Biochemist: The target is nitrogen regulatory protein P-II: MNEEPNVLITAFIKPNMEGHVVKALHDLPEFPGFTIDRIRGQGRGRGAGGQFHATEYNFSYQEHLQMQIVCREAISGEICSRIARAAWTGSKGDGIIFTQVVKNFLRIRTDGKQGGAPE

The starting binder is this nanobody: QVQLQESGGGLVEAGGSLRLSCLGSGLFGSLNFNGWFRQAPGKEREFVASISRSGRRTNYADSVKGRFTISRDNAKNTVYLQMSSLKPEDTAVYYCAGFKLWSPAVWGQGTQVTVSS

A model of the two together, with the target as the first chain:
């Protein structure tokens, strides 16, 4: 039985806020690292101005970054708060943050021991 | 349930200074961070500044950096915006906001700041 679960934090943020968010995370005393993907999507605001006119040749998407972080649940609130504050512009398309429970976690390389012993 | 109330707005000449206050009530200490936004007539609401619960981390819009300072006094449940070197383009309704994870943001009613040339 694990003492504390791991969580996956997923954030969709505006690309121009990447530097702000990364800077806000660097000050964590034990930074878990992150991965970033470029994604395209259509949010609830339906693009600029909040109006959507879908046609067969009008595929207007907004680009976002998907940031993913696996961490212990105990620090996930602080991480989410830093991301939210750094990404907050007050305009439509600021993005979303959500979390998921990580059922199993394995560090592929361990300190001096390949493949780590199971618990 | 948090309520936010702004004060300190008014009319000021260009180059002048104002200090806005945002008084929180209810579960103010449950907010993760606070911020100031502004909305000029005919424009979208825009970010001005934010501050963490502890007060140690702040963020500013480029247009106000070096002129505005956000601060807080947790004993008084109050967030401040010290504005200096004010310009006519700073004219707007200023809104205090609070953010709590997994909940909608909390907004005050706004206070008018008018900067005359």
């Amino acid at each position: 039985m694990n003492e504390e679960p791991n969580v996956l934090i997923t954030a969709f943020i505006k690309p121009n806020m990447e530097g702000h968010v990364v800077k806000a995370l660097h000050d964590l005393p034990e930074f878990p690292g992150f991965t970033i993907d470029r994604i395209r999507g259509q949010g609830r605001g339906r693009g600029a101005g909040g109006q959507f006119h879908a046609t067969e040749y009008n595929f207007s998407y907004q680009e976002h970054l998907q940031m993913q972080i696996v961490c212990r649940e105990a620090i996930s609130g602080e991480i989410c708060s830093r991301i939210a504050r750094a990404a907050w512009t007050g305009s439509k398309g600021d993005g979303i943050i959500f979390t998921q429970v990580v059922k199993n976690f394995l560090r592929i390389r361990t300190d001096g021991k390949q493949g780590g012993a199971p618990e | 349930q948090v309520q936010l109330q702004e004060s300190g707005g008014g009319l000021v000449e260009a180059g002048g200074s104002l200090r806005l206050s945002c008084l929180g009530s209810g579960l103010f200490g449950s907010l993760n961070f606070n911020g100031w936004f502004r909305q000029a007539p005919g424009k979208e609401r825009e970010f001005v500044a934010s501050i963490s619960r502890s007060g140690r981390r702040t963020n500013y819009a480029d247009s106000v950096k070096g002129r505005f300072t956000i601060s807080r006094d947790n004993a008084k449940n109050t967030v401040y915006l010290q504005m200096s070197s004010l310009k006519p383009e700073d004219t707007a309704v200023y809104y205090c906001a609070g953010f709590k994870l997994w909940s909608p943001a909390v907004w005050g009613q706004g206070t008018q700041v008018t900067v005359s040339s």

How does it sit?

Structural biologist: All structures and binding effects here are computed rather than measured. Numbering each chain sequentially, binder F33, F37 and A97 surround target W88, while F47 makes a backbone hydrogen bond with target T89. CDR2 faces the target helix carrying R82 and R85. In CDR3, L101 rests on that helix and W102 reaches a nearby strand.

Biochemist: How do binder mutations F33L and S50M affect predicted affinity?

Structural biologist: F33, in CDR1, contacts target A84, R85 and W88; S50, in CDR2, contacts R85. Predicted affinity decreases sharply. No reliable pose emerges, and either mutation could be responsible.

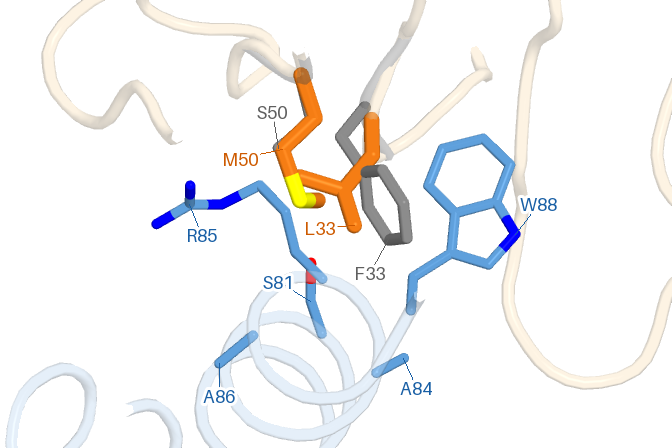
F33L and S50M overlaid on the earlier pose, with old side chains gray, new ones orange, and target residues including R85 and W88 blue. These views use one predicted model apiece and draw its polar contacts as dashes; the discussion ignores those that don't recur across predictions.

Biochemist: Describe the predicted change with N32Q and R57Y.

Structural biologist: N32, in CDR1, grazes target S81. R57, in CDR2, forms a salt bridge with target D27 but lies near positive R82 and R85. Predicted affinity falls steeply, with no dependable pose to explain why.

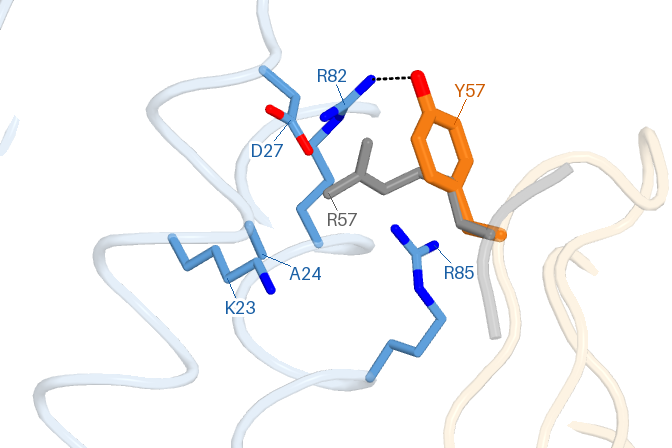
R57Y near target D27, R82 and R85.

Biochemist: Is T58V predicted to be deleterious?

Structural biologist: T58, in CDR2, only brushes target R85. Yes, modelled binding is weaker. Valine replaces a hydroxyl with a methyl, but the pose is uncertain and the cause unclear.

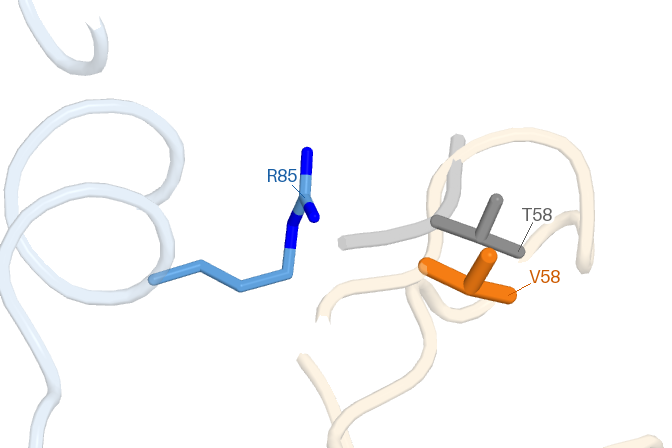
T58V beside target R85.

Biochemist: True or false: S50R with F99L strengthens predicted binding.

Structural biologist: S50 touches target R85, and F99, in CDR3, touches target A84. False; predicted binding gets much weaker, without a settled pose. Arginine beside R85 may bring crowding and repulsion, though its effect isn't isolated.

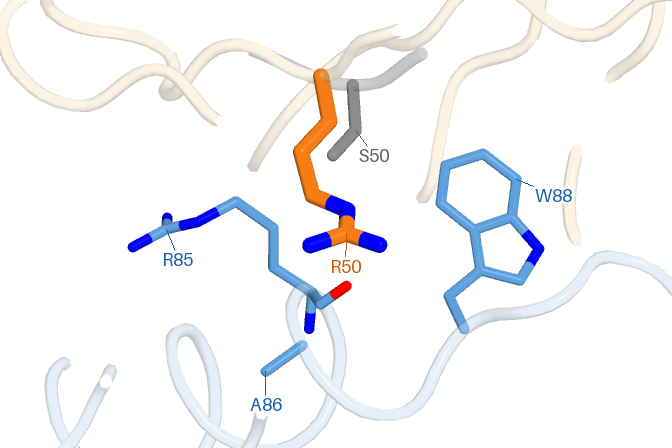
S50R near target R85, A86 and W88.

Biochemist: Is the F99V variant a better predicted binder than the start?

Structural biologist: It removes the ring lying against target A84. Yes, it is predicted to bind better, and becomes the best design so far. V99 meets target W88, as does binder S50, which also hydrogen-bonds to R85. Binder R57 draws away from target D27 and R85, and W102 loses target F98. The smaller side chain may let the binder settle around W88.

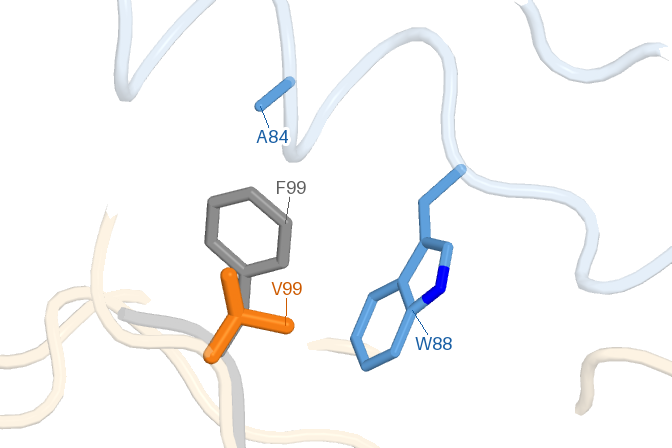
F99V with target A84 and W88.

Biochemist: Keeping V99, evaluate N32Y with N59E.

Structural biologist: N32 skims target S81, and N59, in CDR2, skims target R85 and A86. Computed affinity decreases. Y32 lies against target G77 and S81, E59 scarcely reaches H20 and R85, and binder F37 loses target T89. That loss may matter, but I can't separate the mutations.

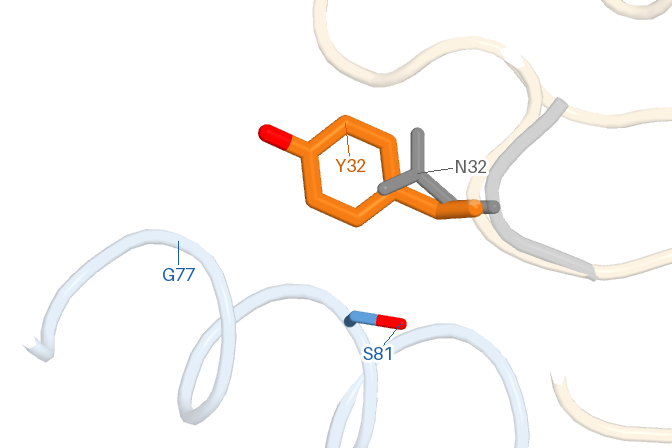
N32Y with target G77 and S81.

Biochemist: How does predicted affinity change with N32Y alone?

Structural biologist: Again the asparagine hardly meets target S81. Predicted affinity falls. Tyrosine contacts G77 and S81, but binder S50 loses its hydrogen bond to target R85, and R57 its packing against target R82. The new contact seems to come at CDR2's expense.

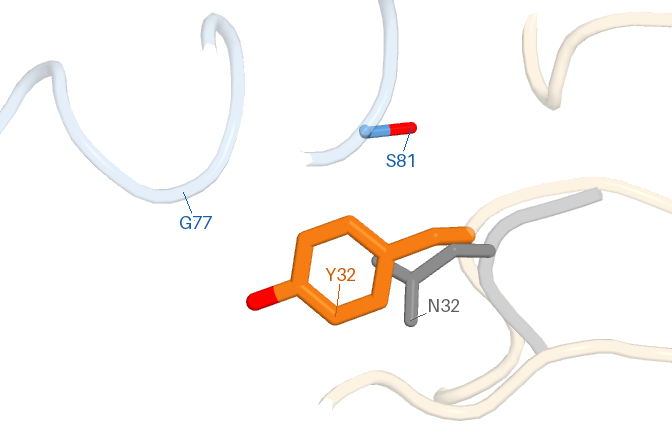
N32Y beside target G77 and S81.

Biochemist: Are F33I and S50N together deleterious in the predictions?

Structural biologist: F33 covers target A84, R85 and W88; S50 hydrogen-bonds to R85 and touches W88. Yes, they are predicted to be severely so, and no trustworthy pose results. Disturbing two neighbours of R85 may spoil the fit.

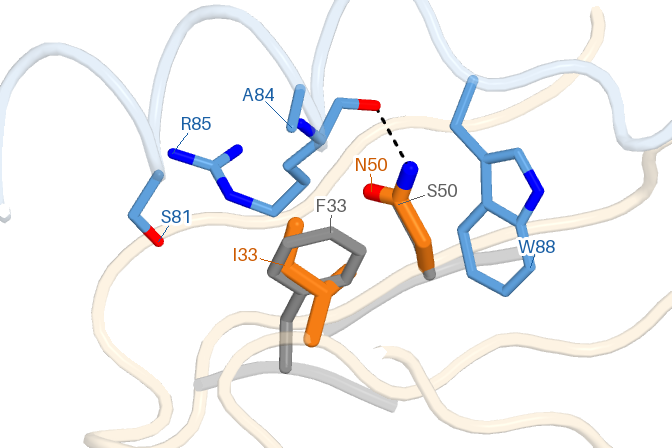
F33I and S50N near target A84, R85 and W88.

Biochemist: True or false: N32S with S50R improves modelled binding.

Structural biologist: N32 grazes target S81, while S50 sits against target R85 and W88. False; modelled binding gets far weaker and the pose is unresolved. Both variants containing S50R fare badly, suggesting arginine fits poorly, although each carries another mutation.

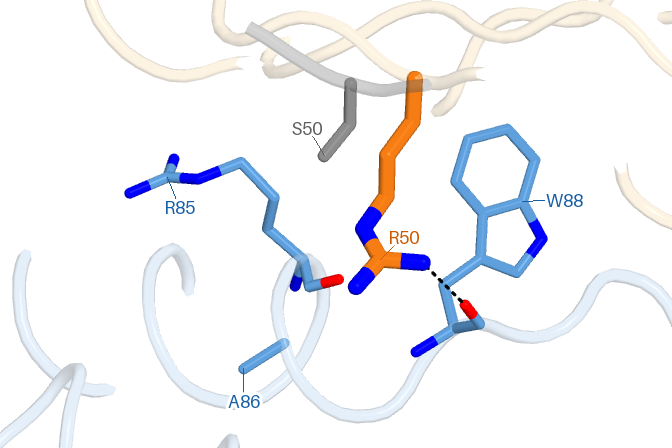
S50R beside target R85, A86 and W88.

Biochemist: Does F33R with A97V beat the best design so far?

Structural biologist: F33 and CDR3's A97 both contact target W88, with F33 also on A84 and R85. No, it is a much poorer predicted binder, with no convincing pose. Positive charge near R85 or extra bulk against W88 could each hurt.

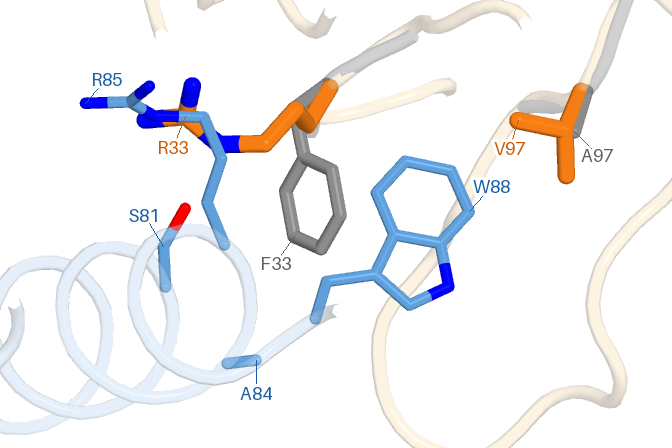
F33R and A97V overlaid on the earlier pose, near target A84, R85 and W88.

Biochemist: Evaluate the effect of F33E with S50Y.

Structural biologist: Both original residues touch target R85 and W88. Computed affinity decreases greatly, and the placement is uncertain. Glutamate could in principle pair with R85, but losing the ring or enlarging the serine may cost more.

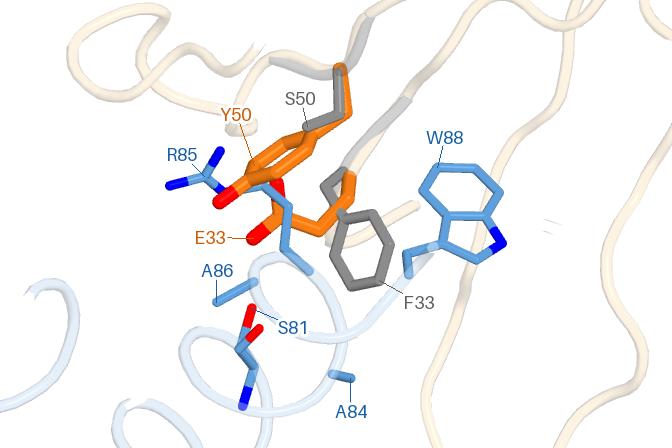
F33E and S50Y overlaid on the earlier pose, near target R85 and W88.

Biochemist: What happens to predicted affinity with R57D and N59G?

Structural biologist: R57 lies against target R82, positive beside positive, and N59 brushes target R85 and A86. Predicted affinity rises, so both mutations carry forward. D57 forms a salt bridge with R82, though near the target's negative D27, while G59 just reaches R85. Turning repulsion into attraction is a plausible reason, but glycine may contribute.

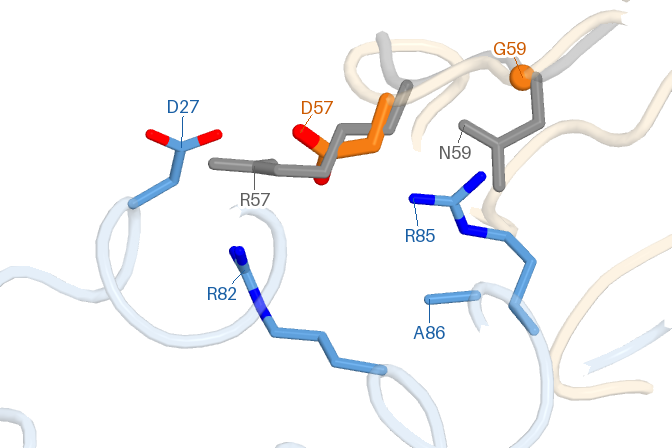
R57D and N59G with target D27, R82, R85 and A86.

Biochemist: On that design, is F33R alone predicted to be deleterious?

Structural biologist: F33 still rests on target A84, R85 and W88. Yes, predicted binding is far weaker, with no reliable pose. This patch probably needs a nonpolar ring rather than another positive charge.

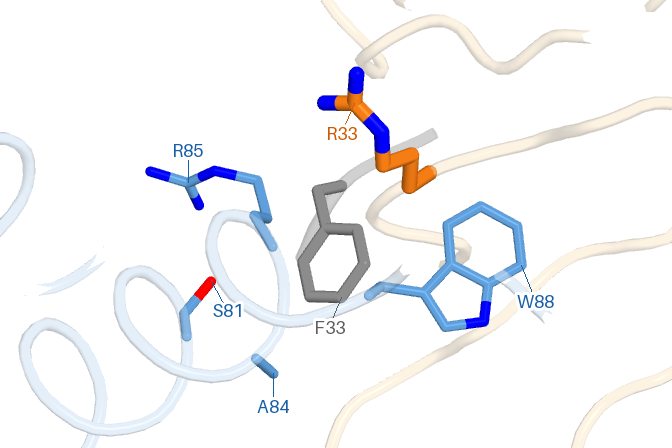
F33R near target A84, R85 and W88.

Biochemist: True or false: I51V with S52G strengthens computed binding.

Structural biologist: Both CDR2 residues make only glancing contact with target R85. True, computed binding improves, giving a new best design so far. V51 and G52 remain peripheral, but binder D57 now nestles against target R82 and R85, forms a salt bridge with R85 and escapes D27. The smaller residues may together let the loop position its aspartate better.

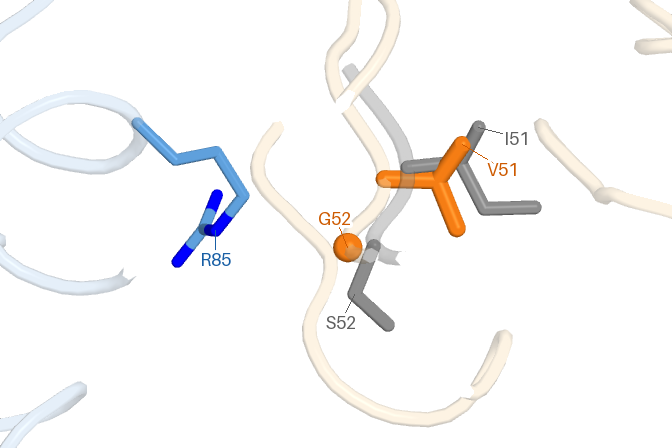
I51V and S52G beside target R85.

Biochemist: Does adding F33I make a better predicted binder?

Structural biologist: The phenylalanine spans target A84, R85 and W88. No, the variant is predicted to be far poorer. Isoleucine keeps those partners and adds S81, and binder T58 gains a backbone hydrogen bond to R85. The contacts don't explain the drop; perhaps a flat ring fits better than a branched chain.

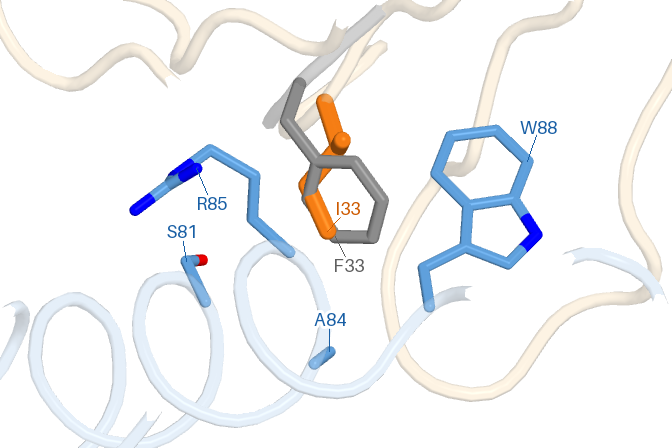
F33I with target S81, A84, R85 and W88.

Biochemist: Evaluate F33W with D57S.

Structural biologist: F33 occupies that same patch, and D57 touches target R82 and pairs with R85. Predicted affinity decreases sharply. W33 keeps the patch and adds target S81, and binder W102 regains target F98. However, S57 offers R85 only a hydrogen bond, and binder S50 loses its own. The missing charge, the larger ring or both may be responsible.

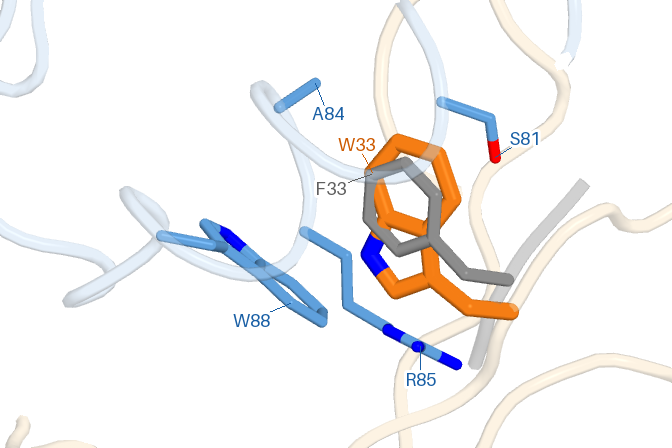
F33W with target S81, A84, R85 and W88.

Biochemist: Describe the predicted change from G35N and T58M.

Structural biologist: G35, in CDR1, lightly touches target W88, and T58 grazes target R85. Predicted affinity falls a long way. Binder N35 and W107 now press against W88, M58 stays marginal, and D57 loses its packing against R85. A polar side chain may intrude on the space for W88, though T58M could also hurt.

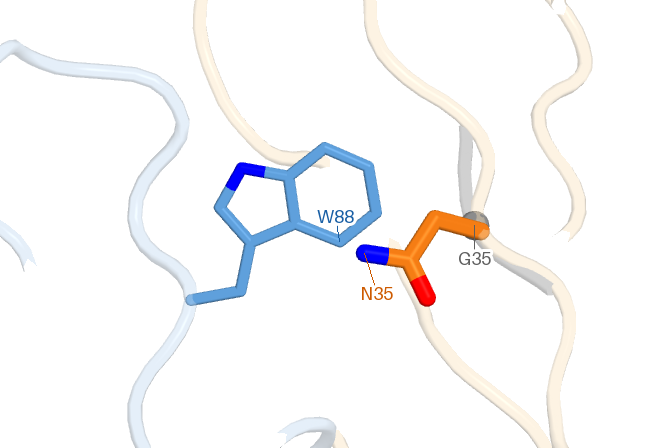
G35N beside target W88.

Biochemist: Is S50Y with V99W expected to harm binding?

Structural biologist: S50 hydrogen-bonds to target R85, and V99 contacts target W88. Yes, the predicted harm is large, and no clear pose remains. Two bulky rings probably overfill the interface.

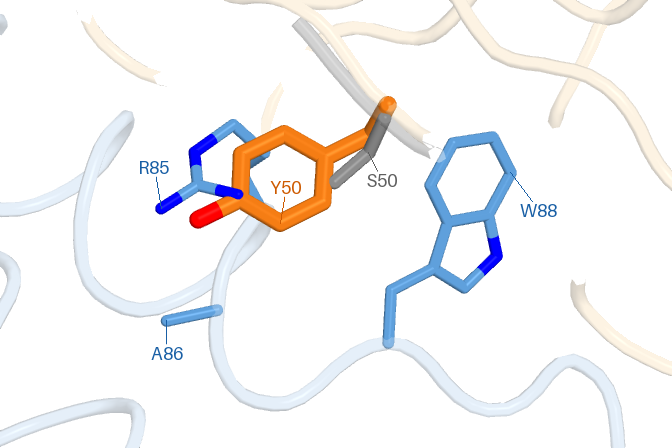
S50Y overlaid on the earlier pose, near target R85, A86 and W88.

Biochemist: Which design is best overall?

Structural biologist: The one carrying I51V, S52G, R57D, N59G and F99V. It has a confidently modelled interface and is predicted to bind far better than the start: QVQLQESGGGLVEAGGSLRLSCLGSGLFGSLNFNGWFRQAPGKEREFVASVGRSGRDTGYADSVKGRFTISRDNAKNTVYLQMSSLKPEDTAVYYCAGVKLWSPAVWGQGTQVTVSS

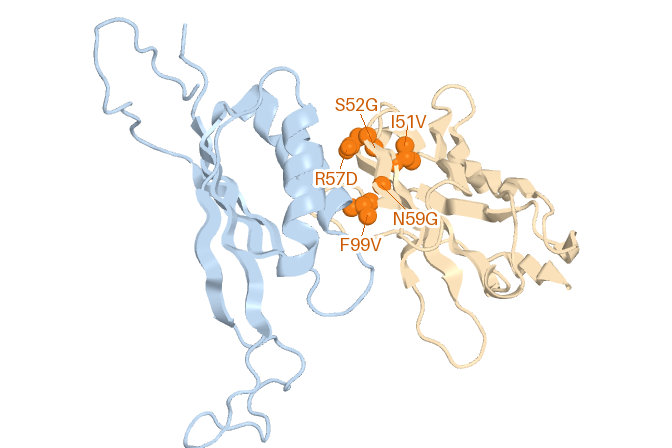
The final complex, target pale blue and binder pale orange, with side chains that differ from the start as orange spheres.

Biochemist: What does this target want from a binder?

Structural biologist: The predictions favor a nonpolar cradle for target W88, built from binder F33, F37, A97 and a compact V99. They also favor a small hydrogen-bonding serine at 50 and a negative aspartate at 57 for the target's R82 and R85 patch, with small residues at 51, 52 and 59, though that evidence comes from paired mutations. Framework F47 against target T89, and hydrophobic L101 and W102 around target C80, complete the interface but are untested.

The predictions argue against replacing F33, or putting tyrosine at 32 or valine at 58, and less directly against bulk at 35 or 50. They favor a close fit around target W88 and complementary charge near R85 over simply adding contacts.